The starting design was a 63-residue minibinder that laid two helices against glycine cleavage system protein H from Lentisphaerota.

Target sequence: MQIPKNLLYTIEHAWARKNGNTVVIGITDNLQEMLESIEEVELPHKGDELFIGDNCVSIQHPGGFYDLPAPLTGRVTRVNPAIRTSPELVQTSPYKEGWLFEMEFDDSDELEMLLDQATYIEEAEREL

Starting binder: MSERERERRRLERMLPILYRFLFRVQAYAADADGAERERLEEQIRKYIAFIRSTEERLAALDQ

Modelled complex:
Amino acid sequence: MQIPKNLLYTIEHAWARKNGNTVVIGITDNLQEMLESIEEVELPHKGDELFIGDNCVSIQHPGGFYDLPAPLTGRVTRVNPAIRTSPELVQTSPYKEGWLFEMEFDDSDELEMLLDQATYIEEAEREL
Amino acid sequence: MSERERERRRLERMLPILYRFLFRVQAYAADADGAERERLEEQIRKYIAFIRSTEERLAALDQ
């Protein structure tokens, strides 16, 4: 189970990679294992306004749907075009090819509140 | 939506999330010691400061 050092995390198992004034969002290796099999992923659309905590991605798996809360407030700038046809990328390459969307963030303090890698390890080592 | 209304909505969403993160990190710190506990305690202080700042900003928007 991989937890990269240079990402920020949520307790809902999203990761965020800062890319200048935007962030790239995906789900962690921990979450994709918990879901067992990802059948379909519904992404936001470019231009969508997100508020922190709003459901922004819906992931279909054998147990039903997992609704991923938005880690930040801002606007979606792009979505991964490969996910619709190849949702298994979220499982096989969660931190690289399996990225979900990119967004601008309104306020950098929301980034500073996210979990660092060391703190997310504590969450990942406890019962989920 | 006006900019004031947008900022209020953002802050109102952020506040319960901050409390959730605070509670989780407090639980982690309770089980930690040494340098790891110190690091987690600094994170706790960060979340407390964010909560206070968020509450102040919400109050300012009500004026």
């Amino acid at each position: 189970m991989q937890i990269p050092k240079n990402l920020l995390y949520t307790i809902e198992h999203a990761w965020a990679r800062k890319n200048g004034n935007t962030v790239v969002i995906g789900i962690t290796d921990n979450l994709q294992e918990m879901l067992e099999s990802i059948e379909e992923v519904e992404l936001p659309h470019k231009g969508d306004e997100l508020f922190i905590g709003d459901n922004c991605v819906s992931i279909q798996h054998p147990g039903g749907f997992y609704d991923l809360p938005a880690p930040l407030t801002g606007r979606v700038t792009r979505v991964n075009p490969a996910i619709r046809t190849s949702p298994e990328l979220v499982q096989t390459s969660p931190y690289k090819e399996g990225w979900l969307f990119e967004m601008e963030f309104d306020d950098s303090d929301e980034l500073e509140m996210l979990l660092d890698q060391a703190t997310y390890i504590e969450e990942a080592e406890r019962e989920l | 939506m006006s900019e004031r209304e947008r900022e209020r909505r953002r802050l109102e969403r952020m506040l319960p999330i901050l409390y959730r993160f605070l509670f989780r990190v407090q639980a982690y710190a309770a089980d930690a010691d040494g340098a790891e506990r110190e690091r987690l305690e600094e994170q706790i202080r960060k979340y407390i400061a964010f909560i206070r700042s968020t509450e102040e900003r919400l109050a300012a928007l009500d004026q």

Helix 1 made most of the contacts. Its R6 and R10 formed salt bridges with target acids including E49, D106 and D107, while M14, I17, L18 and F21 gathered around target M113. Farther along, Y28 lay against the target helix bearing E123 and R126. Helix 2 added Y47 and F50 beside target M113, and R57 paired with target D107 and D109. All structures and binding effects described here were predicted from computer models, not measured.

The first variant combined R13H, M14R and F50L, and ranked better than the start. On helix 1, H13 kept a link to target D54, now a hydrogen bond, and rested against target F51. R14 preserved methionine's packing on target E110 and M113 while adding salt bridges to target D107 and E110. On helix 2, the smaller L50 touched only target E112. Arginine's long, positively tipped chain plausibly suited this boundary between greasy and acidic surface, though no mutation was tested alone. This became the baseline.

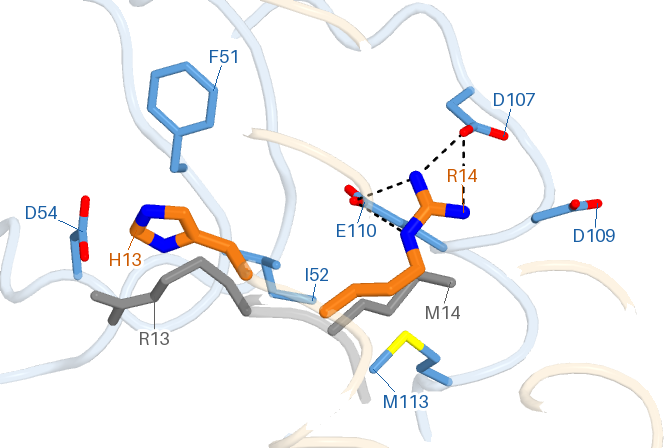
M14R and R13H near target F51, D54, D107, E110 and M113, with old side chains gray, new ones orange and target residues blue. The close-ups each come from a single predicted structure, whose polar contacts are dashed; the text follows the consensus of the predictions, so the two can differ.

R24E, Q43E and R57F together ranked far worse than the baseline. R24 had paired with target E127, Q43 had hydrogen-bonded to target E123, and R57 had bridged target D107 and D109. The variant could not be placed with confidence. Removing positive charges and adding negative ones probably clashed with so acidic a surface.

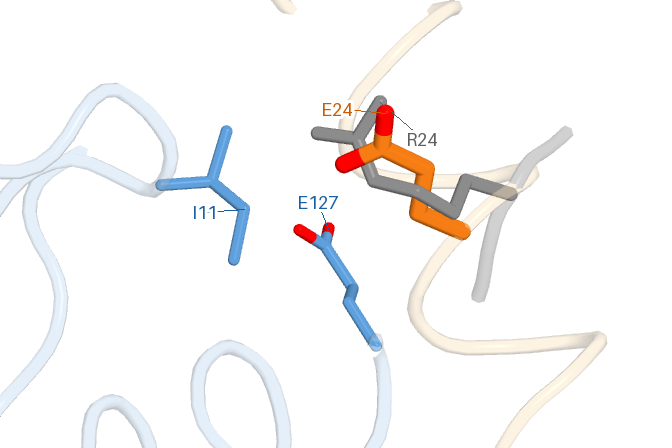
R24E with target I11 and E127.

The combination of H13F, R14F, R24I and R57M was predicted to weaken binding greatly. Hydrophobic side chains replaced the partners of target D54, D107, D109, E110 and E127, and no reliable pose emerged. Nonpolar bulk was apparently a poor substitute for polar pairing.

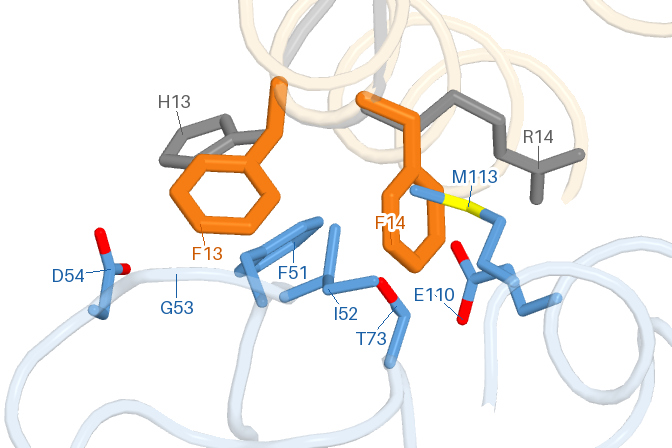
R14F and H13F, overlaid on the earlier pose, near target F51, D54, E110 and M113.

Y47E, on helix 2, ranked far worse. The tyrosine had only grazed target M113 and L115, and the glutamate made no lasting contact. Binder F21 also lost its packing on target M113. So little direct contact hardly explains the drop; the ring may have supported neighboring side chains, or the added charge may have been unwelcome.

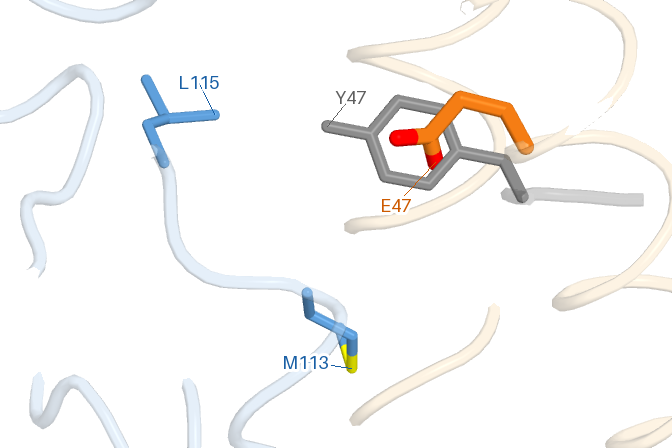
Y47E with target M113 and L115.

A variant carrying R6N, R9M, R10H and R14H ranked far below the baseline. These helix 1 arginines had lain along target F51 and T73 and reached target E49, D106, D107 and E110. Without them the binding mode was uncertain, probably because the shorter, largely neutral replacements could not sustain the salt bridges.

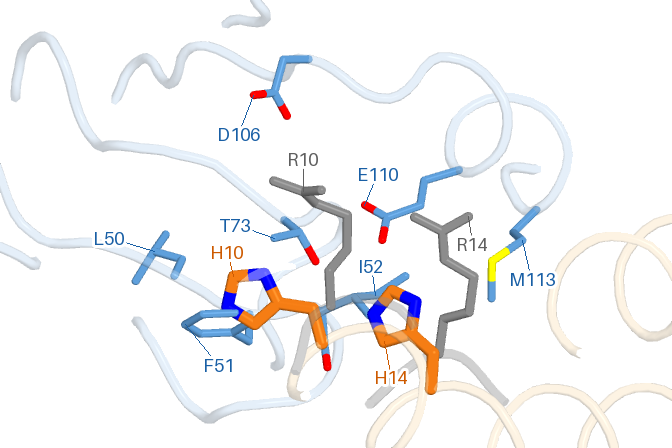
R14H and R10H, superimposed on the earlier pose, near target F51, T73, D106 and E110.

Y28W left the ranking about the same. Tyrosine had packed on target R126 and hydrogen-bonded to target E127. Tryptophan spread across target L115, T119, E123 and R126 and bonded to E123 instead, but binder Q43 and K46 lost hydrogen bonds. The gains and losses may have cancelled, and the baseline kept tyrosine.

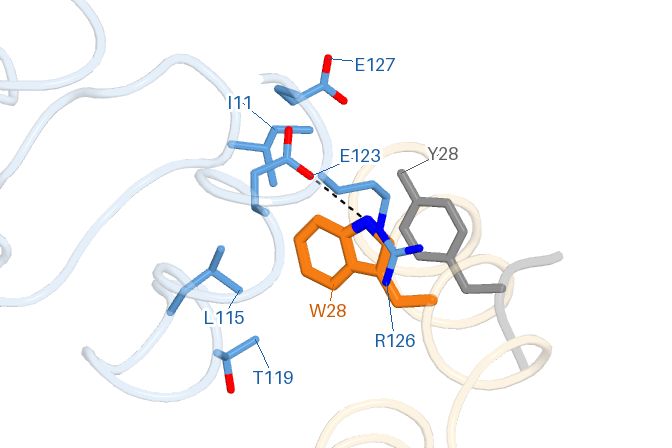
Y28W with target L115, T119, E123, R126 and E127.

With I17F, predicted binding was much weaker. Isoleucine had nestled against target I52 and M113 in the middle of the interface, whereas phenylalanine touched only target G53. The ring seemed too large or too rigid for a spot that suited a compact, branched side chain.

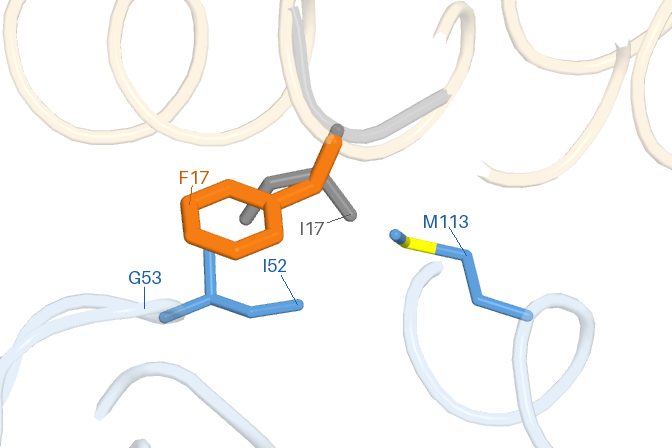
I17F with target I52, G53 and M113.

I17V, F21A, Y28N and K46R together ranked level with the baseline and were not kept. V17 retained the packing on target I52 and M113, while A21 gave up phenylalanine's contact with M113. N28 still touched target R126 and hydrogen-bonded to target E123 rather than E127. R46 only brushed target E112, losing lysine's backbone hydrogen bond. The aromatic rings at 21 and 28 thus appeared dispensable, at least in this combination.

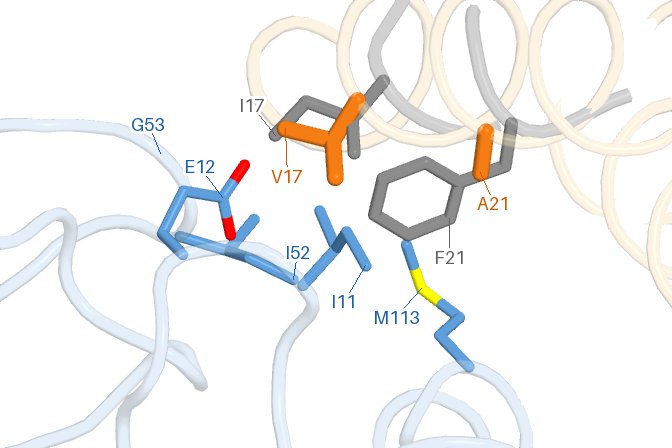
I17V and F21A near target I11, I52 and M113.

R10K was predicted to strengthen binding. Arginine had packed on target T73 and D107 and formed a salt bridge with target D106. Lysine kept all of that, added a salt bridge to D107 and reached target F51, which binder R6 now touched too. The slimmer side chain probably fitted this spot more easily while supplying the same charge. K10 joined the baseline.

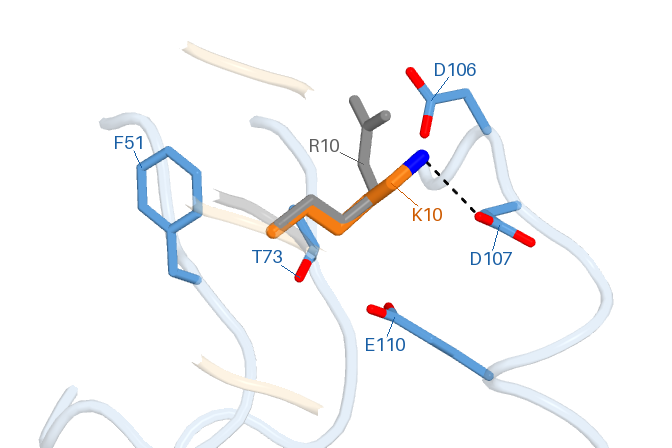
R10K with target F51, T73, D106 and D107.

R6H, R14K and R39M ranked far worse as a set. R6 had paired with target E49, R14 with target D107 and E110, and R39, on helix 2, with target E122. No dependable pose was found. Charge was lost at both ends of the interface, and lysine may not have reproduced arginine's broad hydrogen bonding at 14, but these effects could not be separated.

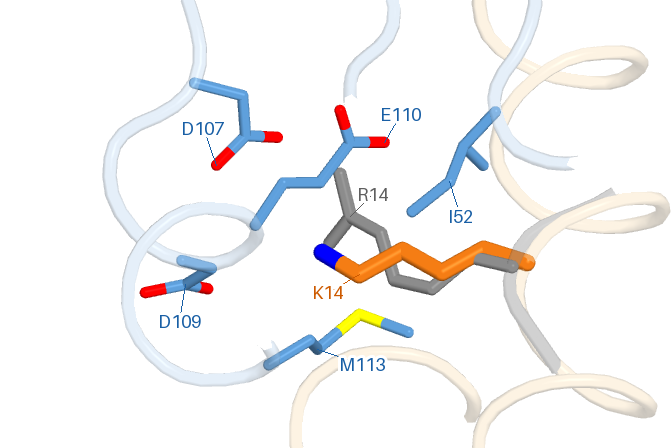
R14K, laid onto the earlier pose, near target D107, E110 and M113.

Combining Y28G, Q43I, K46R and R57N was predicted to weaken binding sharply. G28 lost tyrosine's hydrogen bond to target E127 and nearly all its packing, and N57 lost the salt bridges to target D107 and D109. I43 gained contact with target T119, and R46 kept the bond to the target E112 backbone. The losses at 28 and 57 were the likelier causes, and glycine may also have loosened the helix.

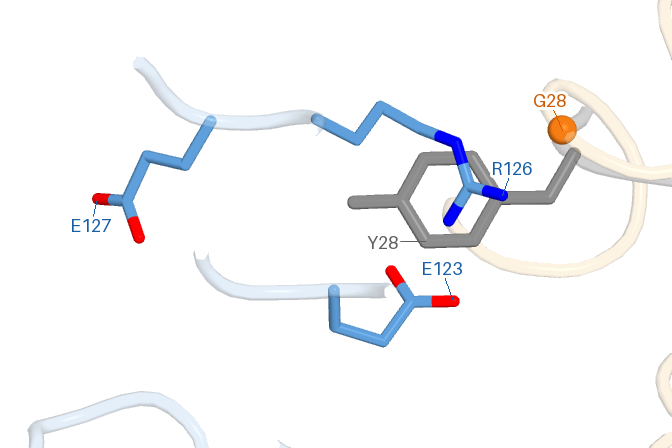
Y28G with target E123, R126 and E127.

The variant with R9K, R14K and K46Q also ranked far worse. R9 had rested on target F51, R14 had spanned target D107, E110 and M113, and K46 had bonded to the backbone of target E112. The new pose was uncertain even though helix 1 kept its charge. That again cast suspicion on lysine at 14, without excluding the other mutations.

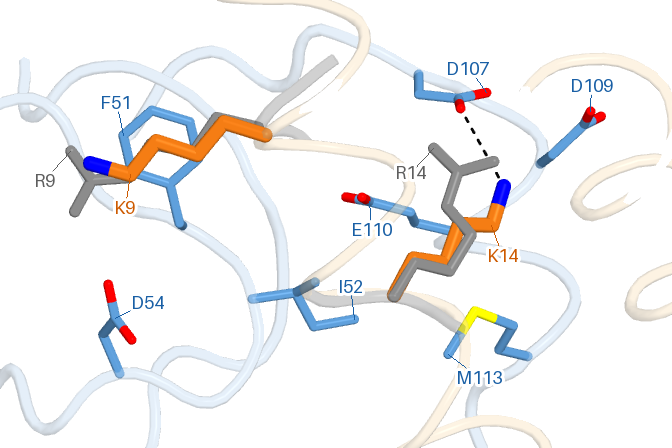
R14K and R9K near target F51, D107, E110 and M113.

R14S, R20H and R39W fell far down the ranking. The arginines had formed salt bridges with target D107 and E110, target E12 and target E122, respectively. No convincing complex was modelled. Serine was presumably too short to replace R14, and neither ring offered a dependable positive charge.

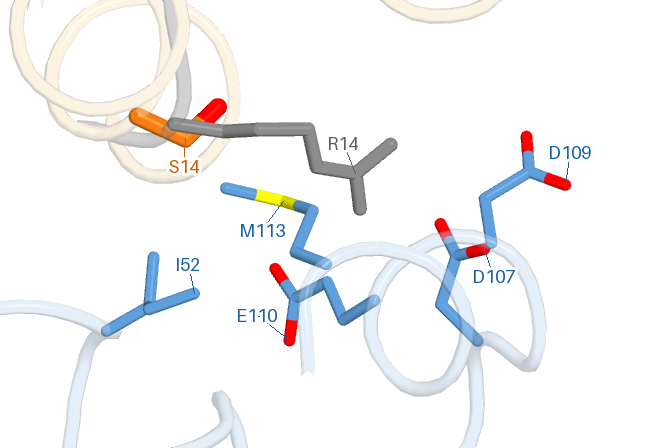
R14S, overlaid on the earlier pose, near target D107, E110 and M113.

R9K, I17V, F21E and E38A together ranked better. K9 still lay on target F51, and V17 on target I52 and M113. Position 38 had no steady contact before or after. E21 lost the packing on target M113 and sat near the like-charged target E12, while binder R39 gained a salt bridge to target E123. These contacts did not clearly explain the improvement, although alanine may have favored the helix. All four mutations entered the baseline. Since R9K was tolerated here, it looked a less likely cause of the earlier drop with R14K and K46Q.

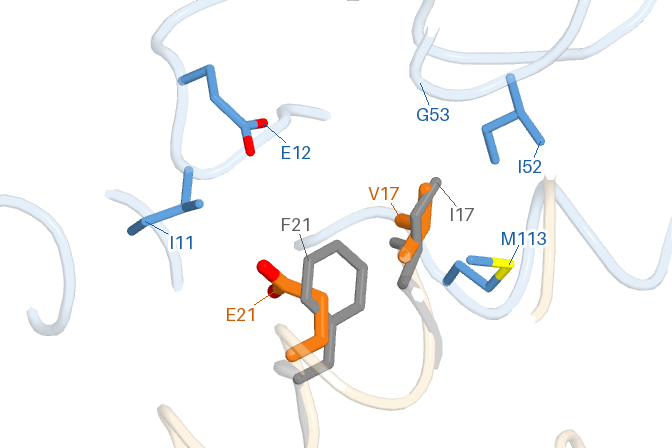
I17V and F21E near target E12, I52 and M113.

E36Q, on helix 2, made no appreciable difference to predicted binding. Glutamate had formed a salt bridge with target R126 but sat close to the negative target E122. Glutamine hydrogen-bonded to both. Relief of repulsion may have offset the lost ion pair, and E36 stayed.

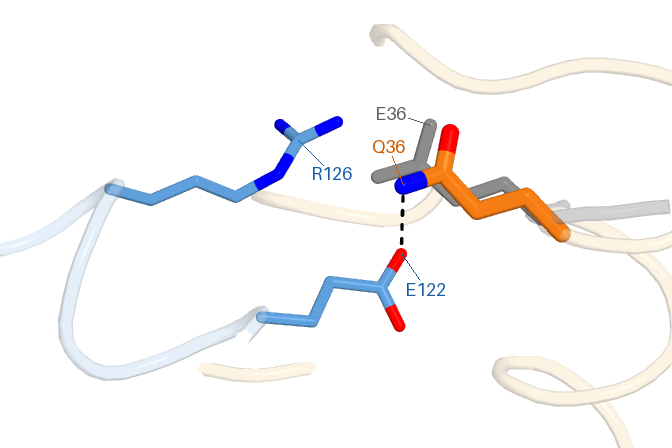
E36Q with target E122 and R126.

D31E ranked about the same as the baseline and was not adopted. Both acids made only glancing contact with target R126, so the extra length brought nothing new at this edge of the interface.

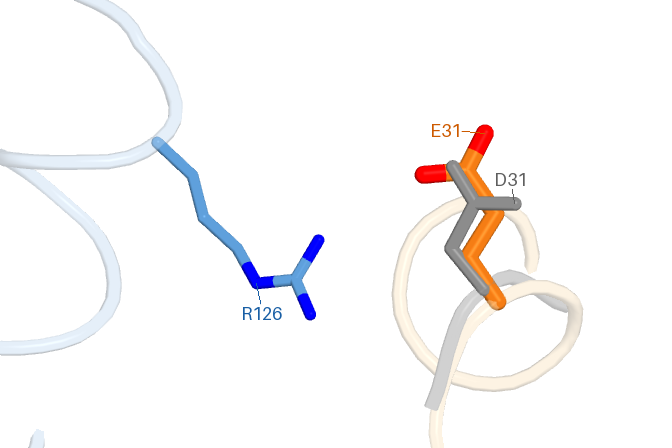
D31E with target R126.

R39H likewise left predicted binding essentially unchanged. Salt bridges to target E122 and E123 gave way to a hydrogen bond with target T119. The baseline kept arginine, but its ion pairs appeared replaceable, suggesting that the earlier drops involving R39M and R39W owed more to the accompanying mutations.

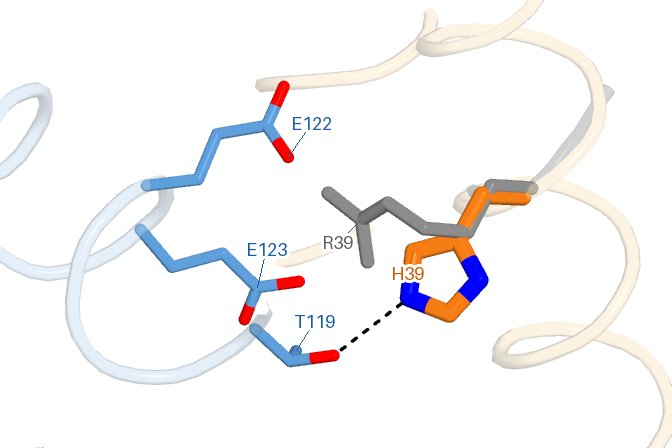
R39H with target T119, E122 and E123.

For H13Y, the ranking held roughly steady. Histidine had packed on target F51 and hydrogen-bonded to target D54; tyrosine packed on both without that bond. Either polar ring seemed acceptable, and H13 remained.

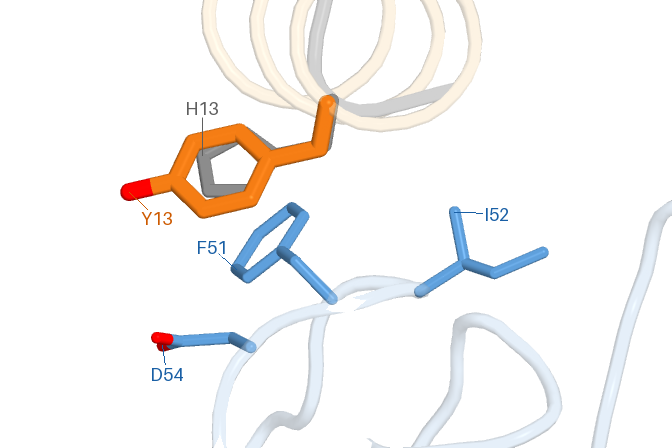
H13Y with target F51, I52 and D54.

R14W, V17I and R39S together ranked far worse. R14 had bridged target D107 and E110, V17 had touched target I52 and M113, and R39 had paired with target E122 and E123. The variant had no trustworthy pose. Isoleucine at 17 had served in earlier baselines and the charge at 39 had seemed optional, so the bulky, uncharged W14 was the likeliest cause.

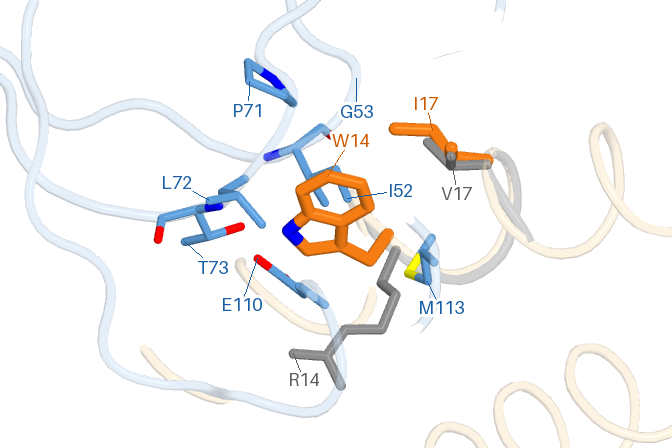
R14W and V17I, superimposed on the earlier pose, near target I52, E110 and M113.

The best design overall carried R9K, R10K, R13H, M14R, I17V, F21E, E38A and F50L. It ranked far better than the start, and its interface was predicted with confidence.

Final binder: MSERERERKKLEHRLPVLYRELFRVQAYAADADGAERARLEEQIRKYIALIRSTEERLAALDQ

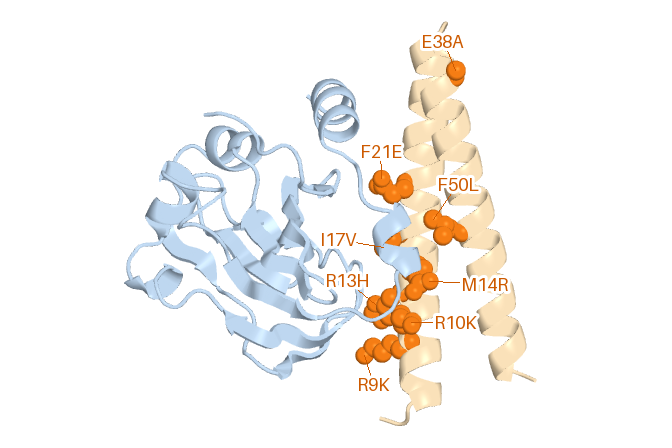
The whole final complex, with the target pale blue, the binder pale orange and side chains that differ from the start as orange spheres.

Against this target, the predictions favored positive side chains around a small hydrophobic center. Binder position 14 appeared to need arginine, reaching target D107 and E110 while lying on M113: every variant that replaced it ranked far worse, though each carried other mutations too. Lysine was preferred to arginine at 10, beside target F51, T73 and D107. Position 17 called for valine or isoleucine against target I52 and M113, and tyrosine was worth keeping at 47. R6, R24 and R57 supplied further salt bridges and were lost only in much lower-ranked combinations.

There was more freedom at binder positions 13, 21, 28, 31, 36 and 39, where the tested polar substitutions could be accommodated. The predictions argued against phenylalanine at 17, glutamate at 47, and stripping several positive charges from the face that met the target's acids.